# Fitting an antibody to a helix-hairpin-helix protein

The surface this antibody covers is a patchwork of helices and loops, where hydrophobic side chains and exposed backbone lie among charged residues. It belongs to a helix-hairpin-helix domain-containing protein from Congzhengia.

Target sequence: MQNVNRSVIMQPENDVTFDQPQPEAVQSAVPQVININTATKEELMLLSGIGADKAEKIIEYREKEPFKKPKDITKVKGIGEKTYEALADKICVE

Starting antibody Fv: VH: QVQLQQSGAEVKKPGSSVKVSCKASGGNFRNNDISWVRQAPGQGLEWMGGIALYDGTANYAQKFQGRVTITADESTSTAYMELSSLRSEDTAVYYCAQSQPFITVLEYWGKGTLVTVSS VL: SYVLTQPPSASGTPGQRVAISCSGSNSNDGLYPMHWYQQLPGAAPKLLIYSASLRASGVPDRFSGSNSGTSASLAISRLQSEDEADYYCAAYDDSGSEFVFGGGTKVTVL

Backbone model:
Amino acid sequence: MQNVNRSVIMQPENDVTFDQPQPEAVQSAVPQVININTATKEELMLLSGIGADKAEKIIEYREKEPFKKPKDITKVKGIGEKTYEALADKICVE
Amino acid sequence: QVQLQQSGAEVKKPGSSVKVSCKASGGNFRNNDISWVRQAPGQGLEWMGGIALYDGTANYAQKFQGRVTITADESTSTAYMELSSLRSEDTAVYYCAQSQPFITVLEYWGKGTLVTVSS
Amino acid sequence: SYVLTQPPSASGTPGQRVAISCSGSNSNDGLYPMHWYQQLPGAAPKLLIYSASLRASGVPDRFSGSNSGTSASLAISRLQSEDEADYYCAAYDDSGSEFVFGGGTKVTVL
């Protein structure tokens, strides 16, 4: 497991995806980015430091109010700024 | 999509050291954490340690602490595992496996490097 | 330290269902999703199931996984001769910063 100081800010924001075919089941694609508004409990638990309890709390929070930006994950009890800094490049809201 | 190319088989004498390489290609070069997993003949999988290619941070299984050194060359996306003071029970296939930083699964595996330790 | 325990072997005839258990030594926040690897004879391990129940790309739907606390189960339905392999569960132990593998289960197709 990696050092939290390894956080990398993703660049660029531009998305030039035009009708890319979804790879058939031939790709072993563990998600590179996890959408915290739509991910299942199991997908959330792929994130280092996010166990079953925190994953459930993420889901409970988003059922009341969807996350508007990735940093809003810190509004979930037990997820602080240090955890967000480690996960910033691995989560998205849309 | 990530490919892992490992160095070739080695035959070593007891008491010597071995250094195995693992080059990761495909995907983002900085999105590779490399773990080393060994398998003695007829035995199970045993995690030895790993390294983040982005910054060279390494960690080790307690069993191998002091005998294994894992390093990386960020410019070539290559990890190295060196095991010292070899014994016959270190005869094994040594695999490298890739994970994404902060993602807790070993997704892609190299084909393995056989290290044989014999007199 | 954290230990994953699997039965050493399992068997079935073609068309049957085989299930493999994997249990952890203790439940805590430091042990998260269990993963499953298939190792065919002479080959490197291949990711089969990750995060308890998610199939890796290219894995047939007759492979399924489930999780209950610190234990997991891999099921192979409609067993085929090519499923004869060793199967390993795995998890990351946050407290020790280590990946952990179970001892492996040899599946034999009778």

Every effect here comes from comparing predicted interfaces, so structures and outcomes alike are computed rather than measured. Antibody residues are marked heavy or light and numbered sequentially along each chain. Each mutant is made from, and compared with, the best design so far, called the working design.

## Heavy p.Tyr54Glu

Problem: What happens when glutamate replaces this CDR-H2 tyrosine?

Solution: The mutant is predicted to bind more weakly. Heavy Tyr54 has no stable contact with the target, and the mutant cannot be placed reliably, so contacts do not explain the loss.

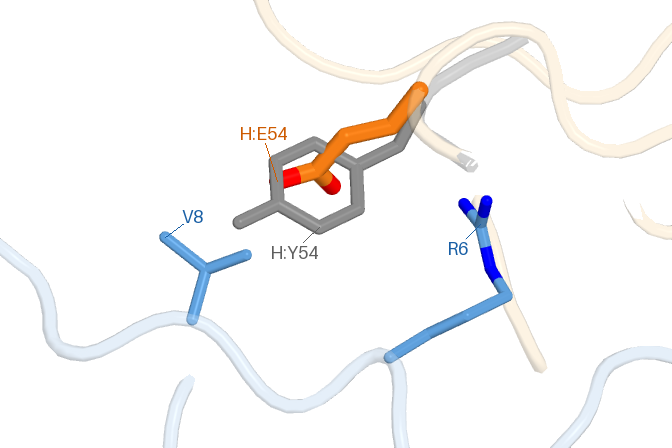
Heavy p.Tyr54Glu with target Arg6 and Val8, showing the old side chain in gray, the new one in orange and target residues in blue. Only one of the repeated predictions is pictured each time, with dashes for its possible hydrogen bonds; a bond that most other predictions lack is treated as absent in the text.

## Heavy p.Thr104Ser

Problem: Can serine stand in for threonine in CDR-H3?

Solution: The modelled interface deteriorates sharply. Heavy Thr104 hydrogen-bonds to the backbone of target Leu46 through both its backbone and its hydroxyl, and rests against target Ser48. Serine keeps the hydroxyl, yet its placement is uncertain, suggesting that threonine's methyl group helps with packing or orientation.

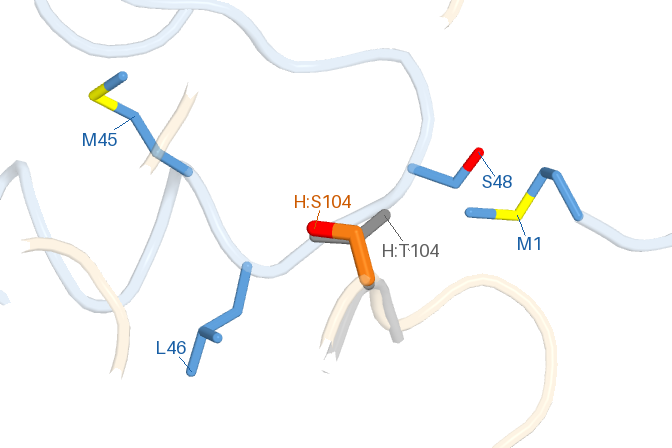
Heavy p.Thr104Ser with target Met45, Leu46 and Ser48.

## Heavy p.Glu107Asp

Problem: What does shortening this CDR-H3 acid do?

Solution: Predicted binding weakens. Heavy Glu107 lies against target Val30 and hydrogen-bonds to its backbone. Aspartate may be too short to reach, though there is no dependable pose to confirm it.

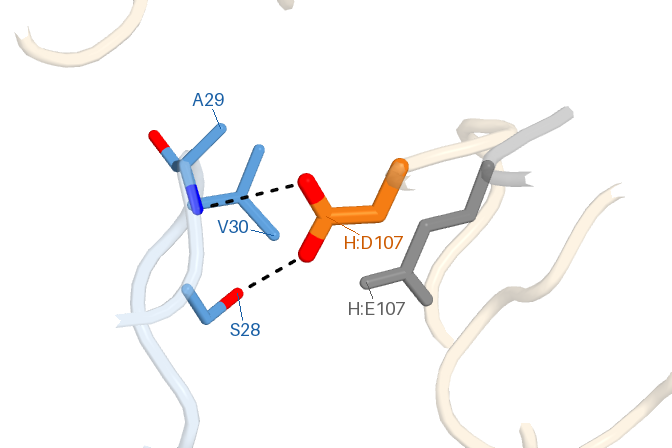
Heavy p.Glu107Asp with target Ser28, Ala29 and Val30.

## Heavy p.Phe102Leu

Problem: How does leucine fare in place of this CDR-H3 ring?

Solution: The modelled interface deteriorates. Heavy Phe102 touches target Ser48 and Ala86 and shares a backbone hydrogen bond with that serine. Leucine's contacts are unresolved, but hydrophobicity alone seems insufficient here.

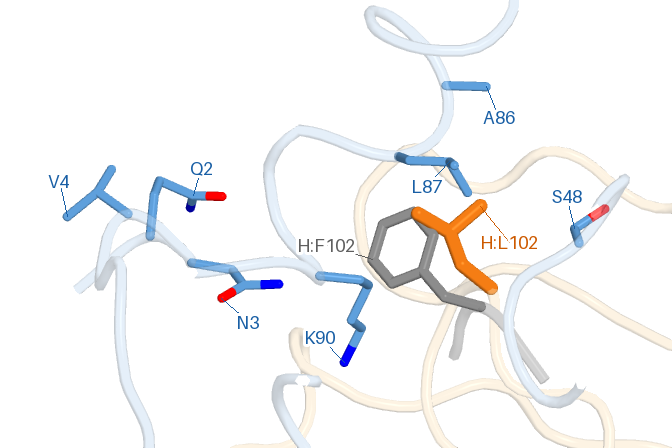
Heavy p.Phe102Leu with target Ser48, Ala86, Leu87 and Lys90.

## Heavy p.Asp33Leu and p.Phe102Leu, light p.Ser57Arg and p.Tyr92Leu

Problem: What follows from editing CDR-H1, H3, L2 and L3 together?

Solution: This mutant is predicted to bind much more weakly. Beforehand, heavy Asp33 and light Tyr92 lack steady contacts, while light Ser57 only brushes target residues 26 to 29. Heavy p.Phe102Leu is already unfavorable alone, but the further loss cannot be assigned to any one edit, and the pose is unclear.

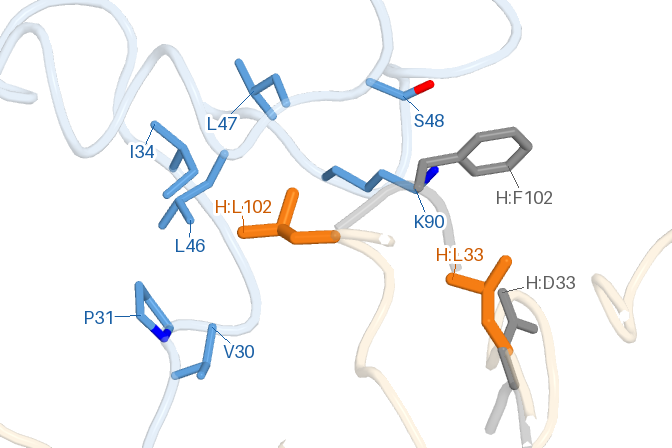
Heavy p.Phe102Leu and p.Asp33Leu with target Val30, Leu46, Ser48 and Lys90.

## Heavy p.Tyr54Asp

Problem: Does aspartate, the shorter acid, suit this CDR-H2 position?

Solution: Binding is predicted to weaken. As with glutamate, no reliable pose emerges and the tyrosine has no lasting contact to lose. Negative charge may be unwelcome, or the ring may support its own loop.

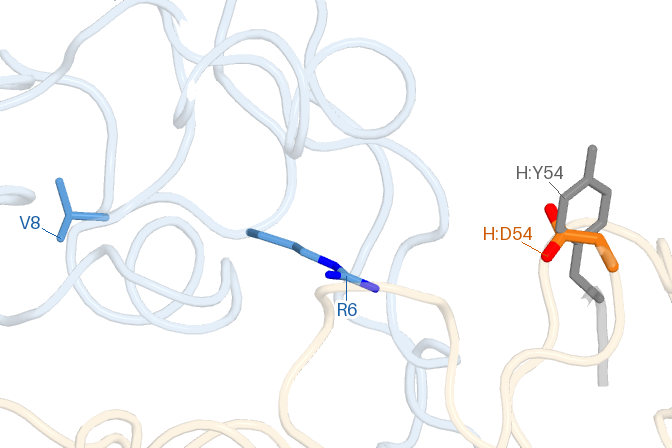
Heavy p.Tyr54Asp with target Arg6 and Val8.

## Heavy p.Tyr54Met, p.Thr57Val and p.Phe102Leu, light p.Tyr92Trp

Problem: What do these hydrophobic replacements in CDR-H2, H3 and L3 bring?

Solution: The modelled interface deteriorates. Of the original residues, only heavy Phe102 engages the target consistently, and the new contacts are uncertain. The result resembles heavy p.Phe102Leu alone, with no sign of rescue by its companions.

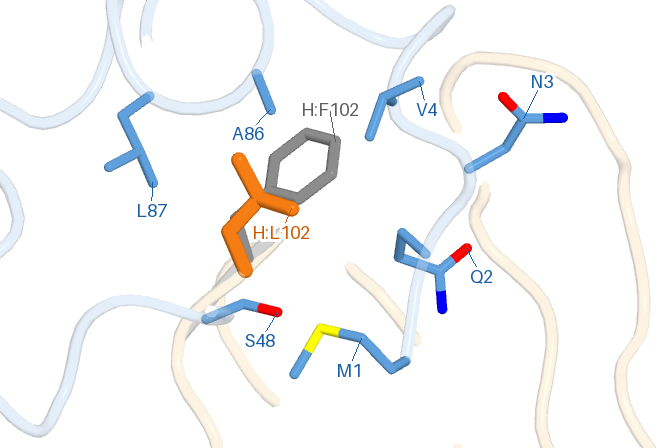
Heavy p.Phe102Leu with target Ser48, Ala86 and Leu87.

## Heavy p.Phe102Asp

Problem: What if this CDR-H3 position carries an acid?

Solution: Predicted binding becomes far weaker. The ring that meets target Ser48 and Ala86 is gone, and no trustworthy pose remains. A carboxylate here might lose surrounding water without gaining a partner.

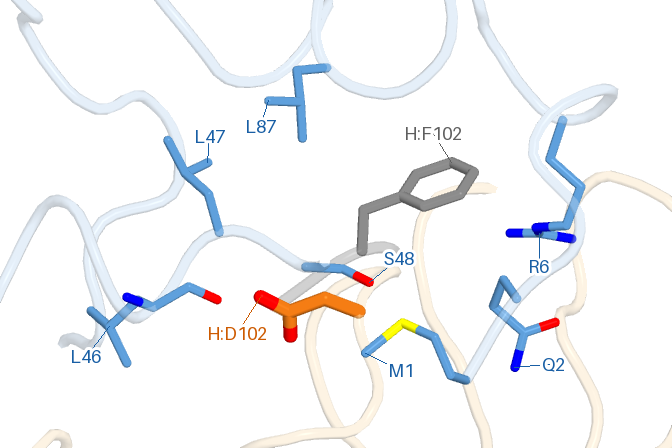
Heavy p.Phe102Asp with target Leu46, Leu47, Ser48 and Leu87.

## Heavy p.Val105Phe

Problem: How does CDR-H3 respond to a larger hydrophobic residue here?

Solution: The modelled interface deteriorates greatly. Heavy Val105 sits against target Val30, a pairing of small nonpolar groups. Phenylalanine may crowd that spot, although its position cannot be established.

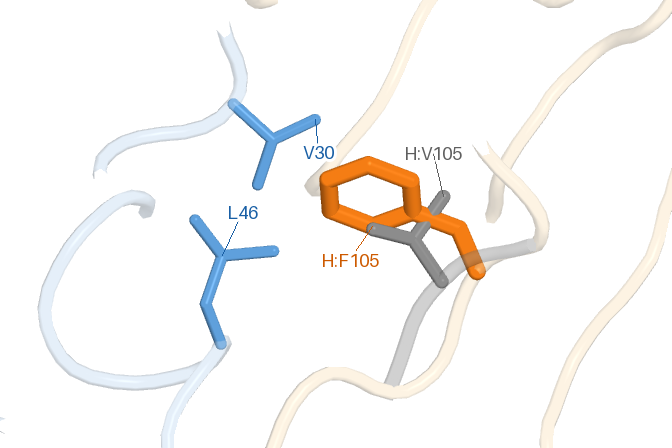
Heavy p.Val105Phe with target Val30 and Leu46.

## Light p.Ala56Leu

Problem: How does CDR-L2 respond to a larger hydrophobic residue here?

Solution: The mutant is predicted to bind more tightly and becomes the working design. Light Ala56 only grazes target Ser28, whereas leucine settles against target Ala29 as the pose shifts. Its extra reach probably supplies useful nonpolar contact.

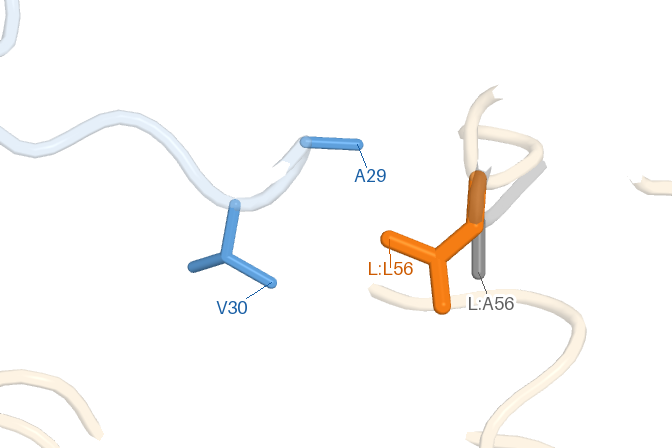
Light p.Ala56Leu with target Ala29 and Val30.

## Light p.Leu54Arg

Problem: What does a positive charge do at this CDR-L2 position?

Solution: The modelled interface deteriorates. Arginine keeps leucine's packing against target Glu43 and adds a salt bridge to it, but the pose moves. Despite new packing elsewhere, heavy Gln100 loses hydrogen bonds to target Pro31 and Lys90, and heavy Phe102 loses its backbone bond to target Ser48. Those losses plausibly outweigh the gains.

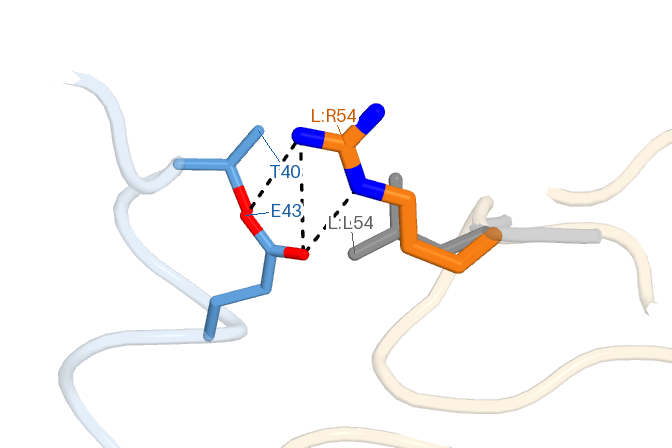
Light p.Leu54Arg with target Thr40 and Glu43.

## Heavy p.Thr104Ile

Problem: Can isoleucine, also branched, replace this CDR-H3 threonine?

Solution: Much weaker binding is predicted. Isoleucine lacks the hydroxyl that bonds to the backbone of target Leu46, and it is bulkier. Either difference could matter, and the uncertain pose cannot separate them.

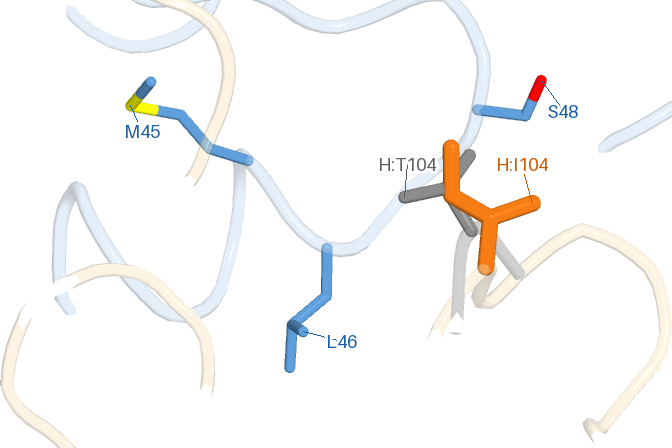
Heavy p.Thr104Ile with target Met45, Leu46 and Ser48.

## Heavy p.Phe102Leu and p.Thr104Trp, light p.Leu31Val and p.Ser57Ile

Problem: How does this combination across CDR-H3, L1 and L2 fare?

Solution: The modelled interface deteriorates severely, leaving no credible pose. Light Leu31 and Ser57 originally just skim target Met45 and Ala29, respectively. The heavy edits strike positions already shown to be sensitive, making them the likelier causes, though neither is isolated here.

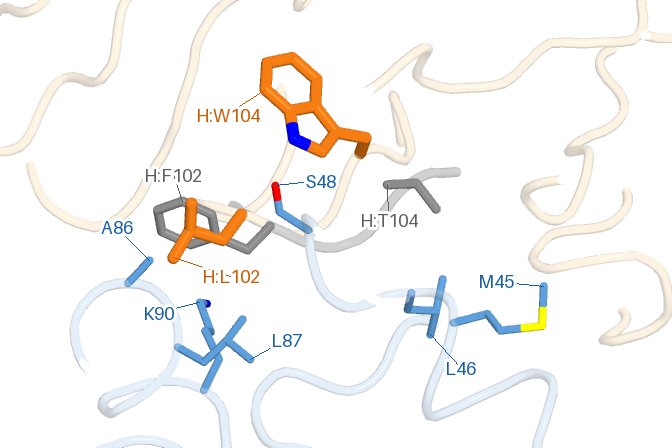
Heavy p.Phe102Leu and p.Thr104Trp with target Met45, Leu46, Ser48 and Ala86.

## Heavy p.Asn31Arg

Problem: What comes of placing arginine in CDR-H1?

Solution: This mutant is expected to bind more weakly. Heavy Asn31 scarcely reaches target Gln32 and Lys90, while arginine forms a salt bridge with target Asp89 in a shifted pose. That apparent gain leaves the outcome unexplained.

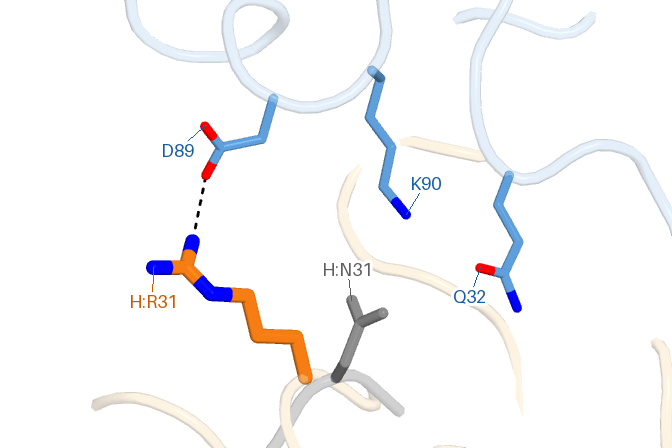
Heavy p.Asn31Arg with target Gln32, Asp89 and Lys90.

## Heavy p.Gln100Phe and p.Pro101Asp, light p.Pro33Phe and p.Asp94Leu

Problem: What happens when these edits, two of them replacing prolines, enter CDR-H3, L1 and L3?

Solution: Predicted binding falls steeply. Phenylalanine cannot reproduce heavy Gln100's side-chain hydrogen bonds to target Pro31 and Lys90. Light Pro33 had leaned on target Met45, while heavy Pro101 and light Asp94 had only glancing contacts. Lost bonds or altered loop shapes could be responsible, but the mutant's arrangement is unresolved.

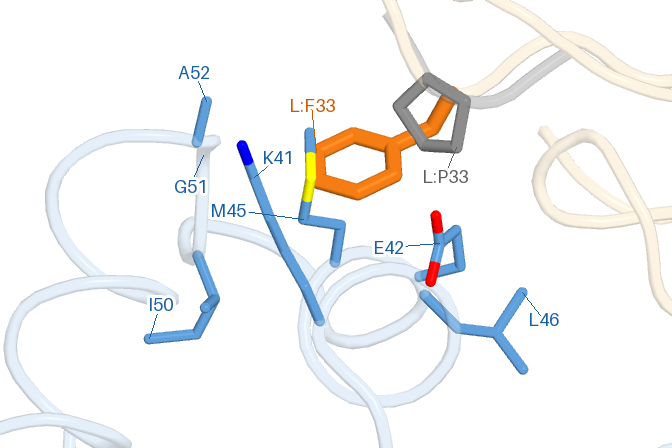
Light p.Pro33Phe with target Lys41, Glu42, Met45 and Leu46.

## Heavy p.Pro101Lys and p.Phe102Gly, light p.Leu31Asp and p.Leu54Arg

Problem: What happens when three charges and a glycine enter CDR-H3, L1 and L2?

Solution: The modelled interface improves greatly, and all four edits join the working design. Heavy Lys101 forms a salt bridge with target Asp89, where proline only brushed target Lys90. Light Arg54 pairs with target Glu43. Heavy Gly102 gives up the ring's packing but keeps the backbone bond to target Ser48, and light Asp31, like the leucine before it, makes only faint contact.

In the shifted pose, light Asp29 gains backbone bonds to target Ala52 and Asp53, and light Tyr32 meets target Lys41, while light Pro33 leaves target Met45. A more flexible CDR-H3 may let these contacts coexist. No single edit can claim the gain, and light p.Leu54Arg is unfavorable alone.

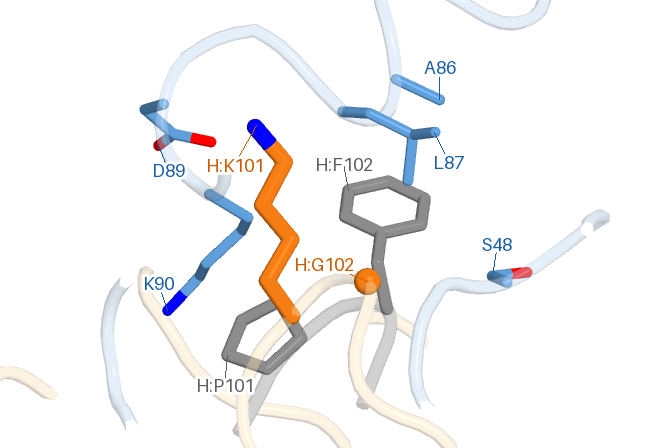
Heavy p.Phe102Gly and p.Pro101Lys with target Ser48, Ala86, Asp89 and Lys90.

## Heavy p.Thr104Val

Problem: Can valine, nearly identical in shape, replace the CDR-H3 threonine?

Solution: The mutant is predicted to bind far more weakly. Valine retains the backbone bond to target Leu46 and packs against target Leu46 and Ser48, but threonine's hydroxyl bonds to the backbone of target Met45 and Leu46 vanish. The pose shifts, and light Asp29 loses its backbone bonds, although light Asp31 gains a salt bridge to target Lys41. Together with the serine result, this suggests that both hydroxyl and methyl matter.

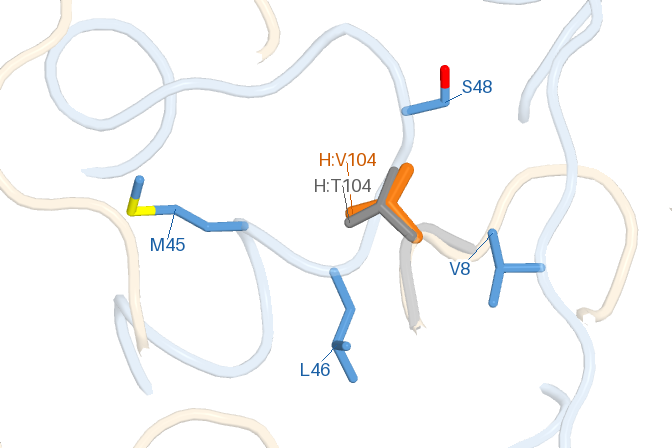
Heavy p.Thr104Val with target Met45, Leu46 and Ser48.

## Light p.Ala52Gly

Problem: What does removing a methyl group from CDR-L2 do?

Solution: The modelled interface deteriorates sharply. Light Ala52 nestles against target Glu42, whereas glycine holds no lasting contact. Light Tyr32 also loses its hydrogen bond to target Glu42 and its packing against target Lys41, and heavy Ile103 parts from target Leu46, though light Pro33 regains target Met45. The methyl may help seat the surrounding loops.

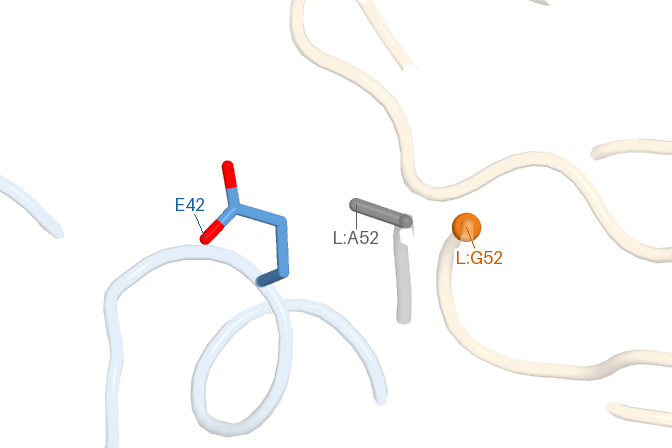
Light p.Ala52Gly with target Glu42.

## What this target wants from a binder

The best design carries heavy p.Pro101Lys and p.Phe102Gly with light p.Leu31Asp, p.Leu54Arg and p.Ala56Leu. Its interface is confidently modelled, and it is predicted to bind much more tightly than the starting antibody.

Final sequence: VH: QVQLQQSGAEVKKPGSSVKVSCKASGGNFRNNDISWVRQAPGQGLEWMGGIALYDGTANYAQKFQGRVTITADESTSTAYMELSSLRSEDTAVYYCAQSQKGITVLEYWGKGTLVTVSS VL: SYVLTQPPSASGTPGQRVAISCSGSNSNDGDYPMHWYQQLPGAAPKLLIYSASRRLSGVPDRFSGSNSGTSASLAISRLQSEDEADYYCAAYDDSGSEFVFGGGTKVTVL

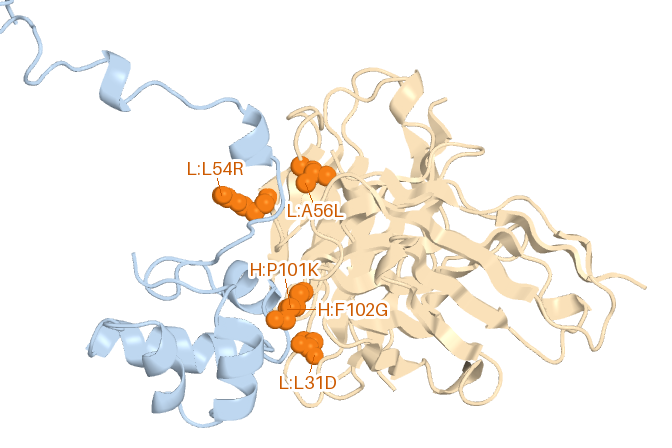
The whole final complex, with the target in pale blue, the antibody in pale orange and side chains that differ from the start as orange spheres.

The predictions favor a CDR-H3 that hydrogen-bonds to the target's backbone. Heavy Thr104, preferred over every replacement tried, engages target Met45 and Leu46. The long polar side chains of heavy Gln100 and Glu107 reach the backbone around target Val30, and heavy Gly102 bonds to target Ser48 without needing a side chain. Aliphatic heavy Ile103 and Val105 cover target Leu46.

On the light chain, they favor close packing: Tyr32 and the small Ala52 against target Glu42, framework Tyr50 over target Val30, Pro31 and Leu46, and a nonpolar Leu56 against target Ala29. Positive charges at heavy 101 and light 54 complement target Asp89 and Glu43, but are supported only as part of their combination.

The predictions disfavor acids at heavy 54 or 102, leucine at heavy 102, a bulky ring at heavy 105, a shorter acid at heavy 107 and glycine at light 52. They also argue against trusting a new salt bridge by itself, since both lone arginine edits form one and still weaken predicted binding.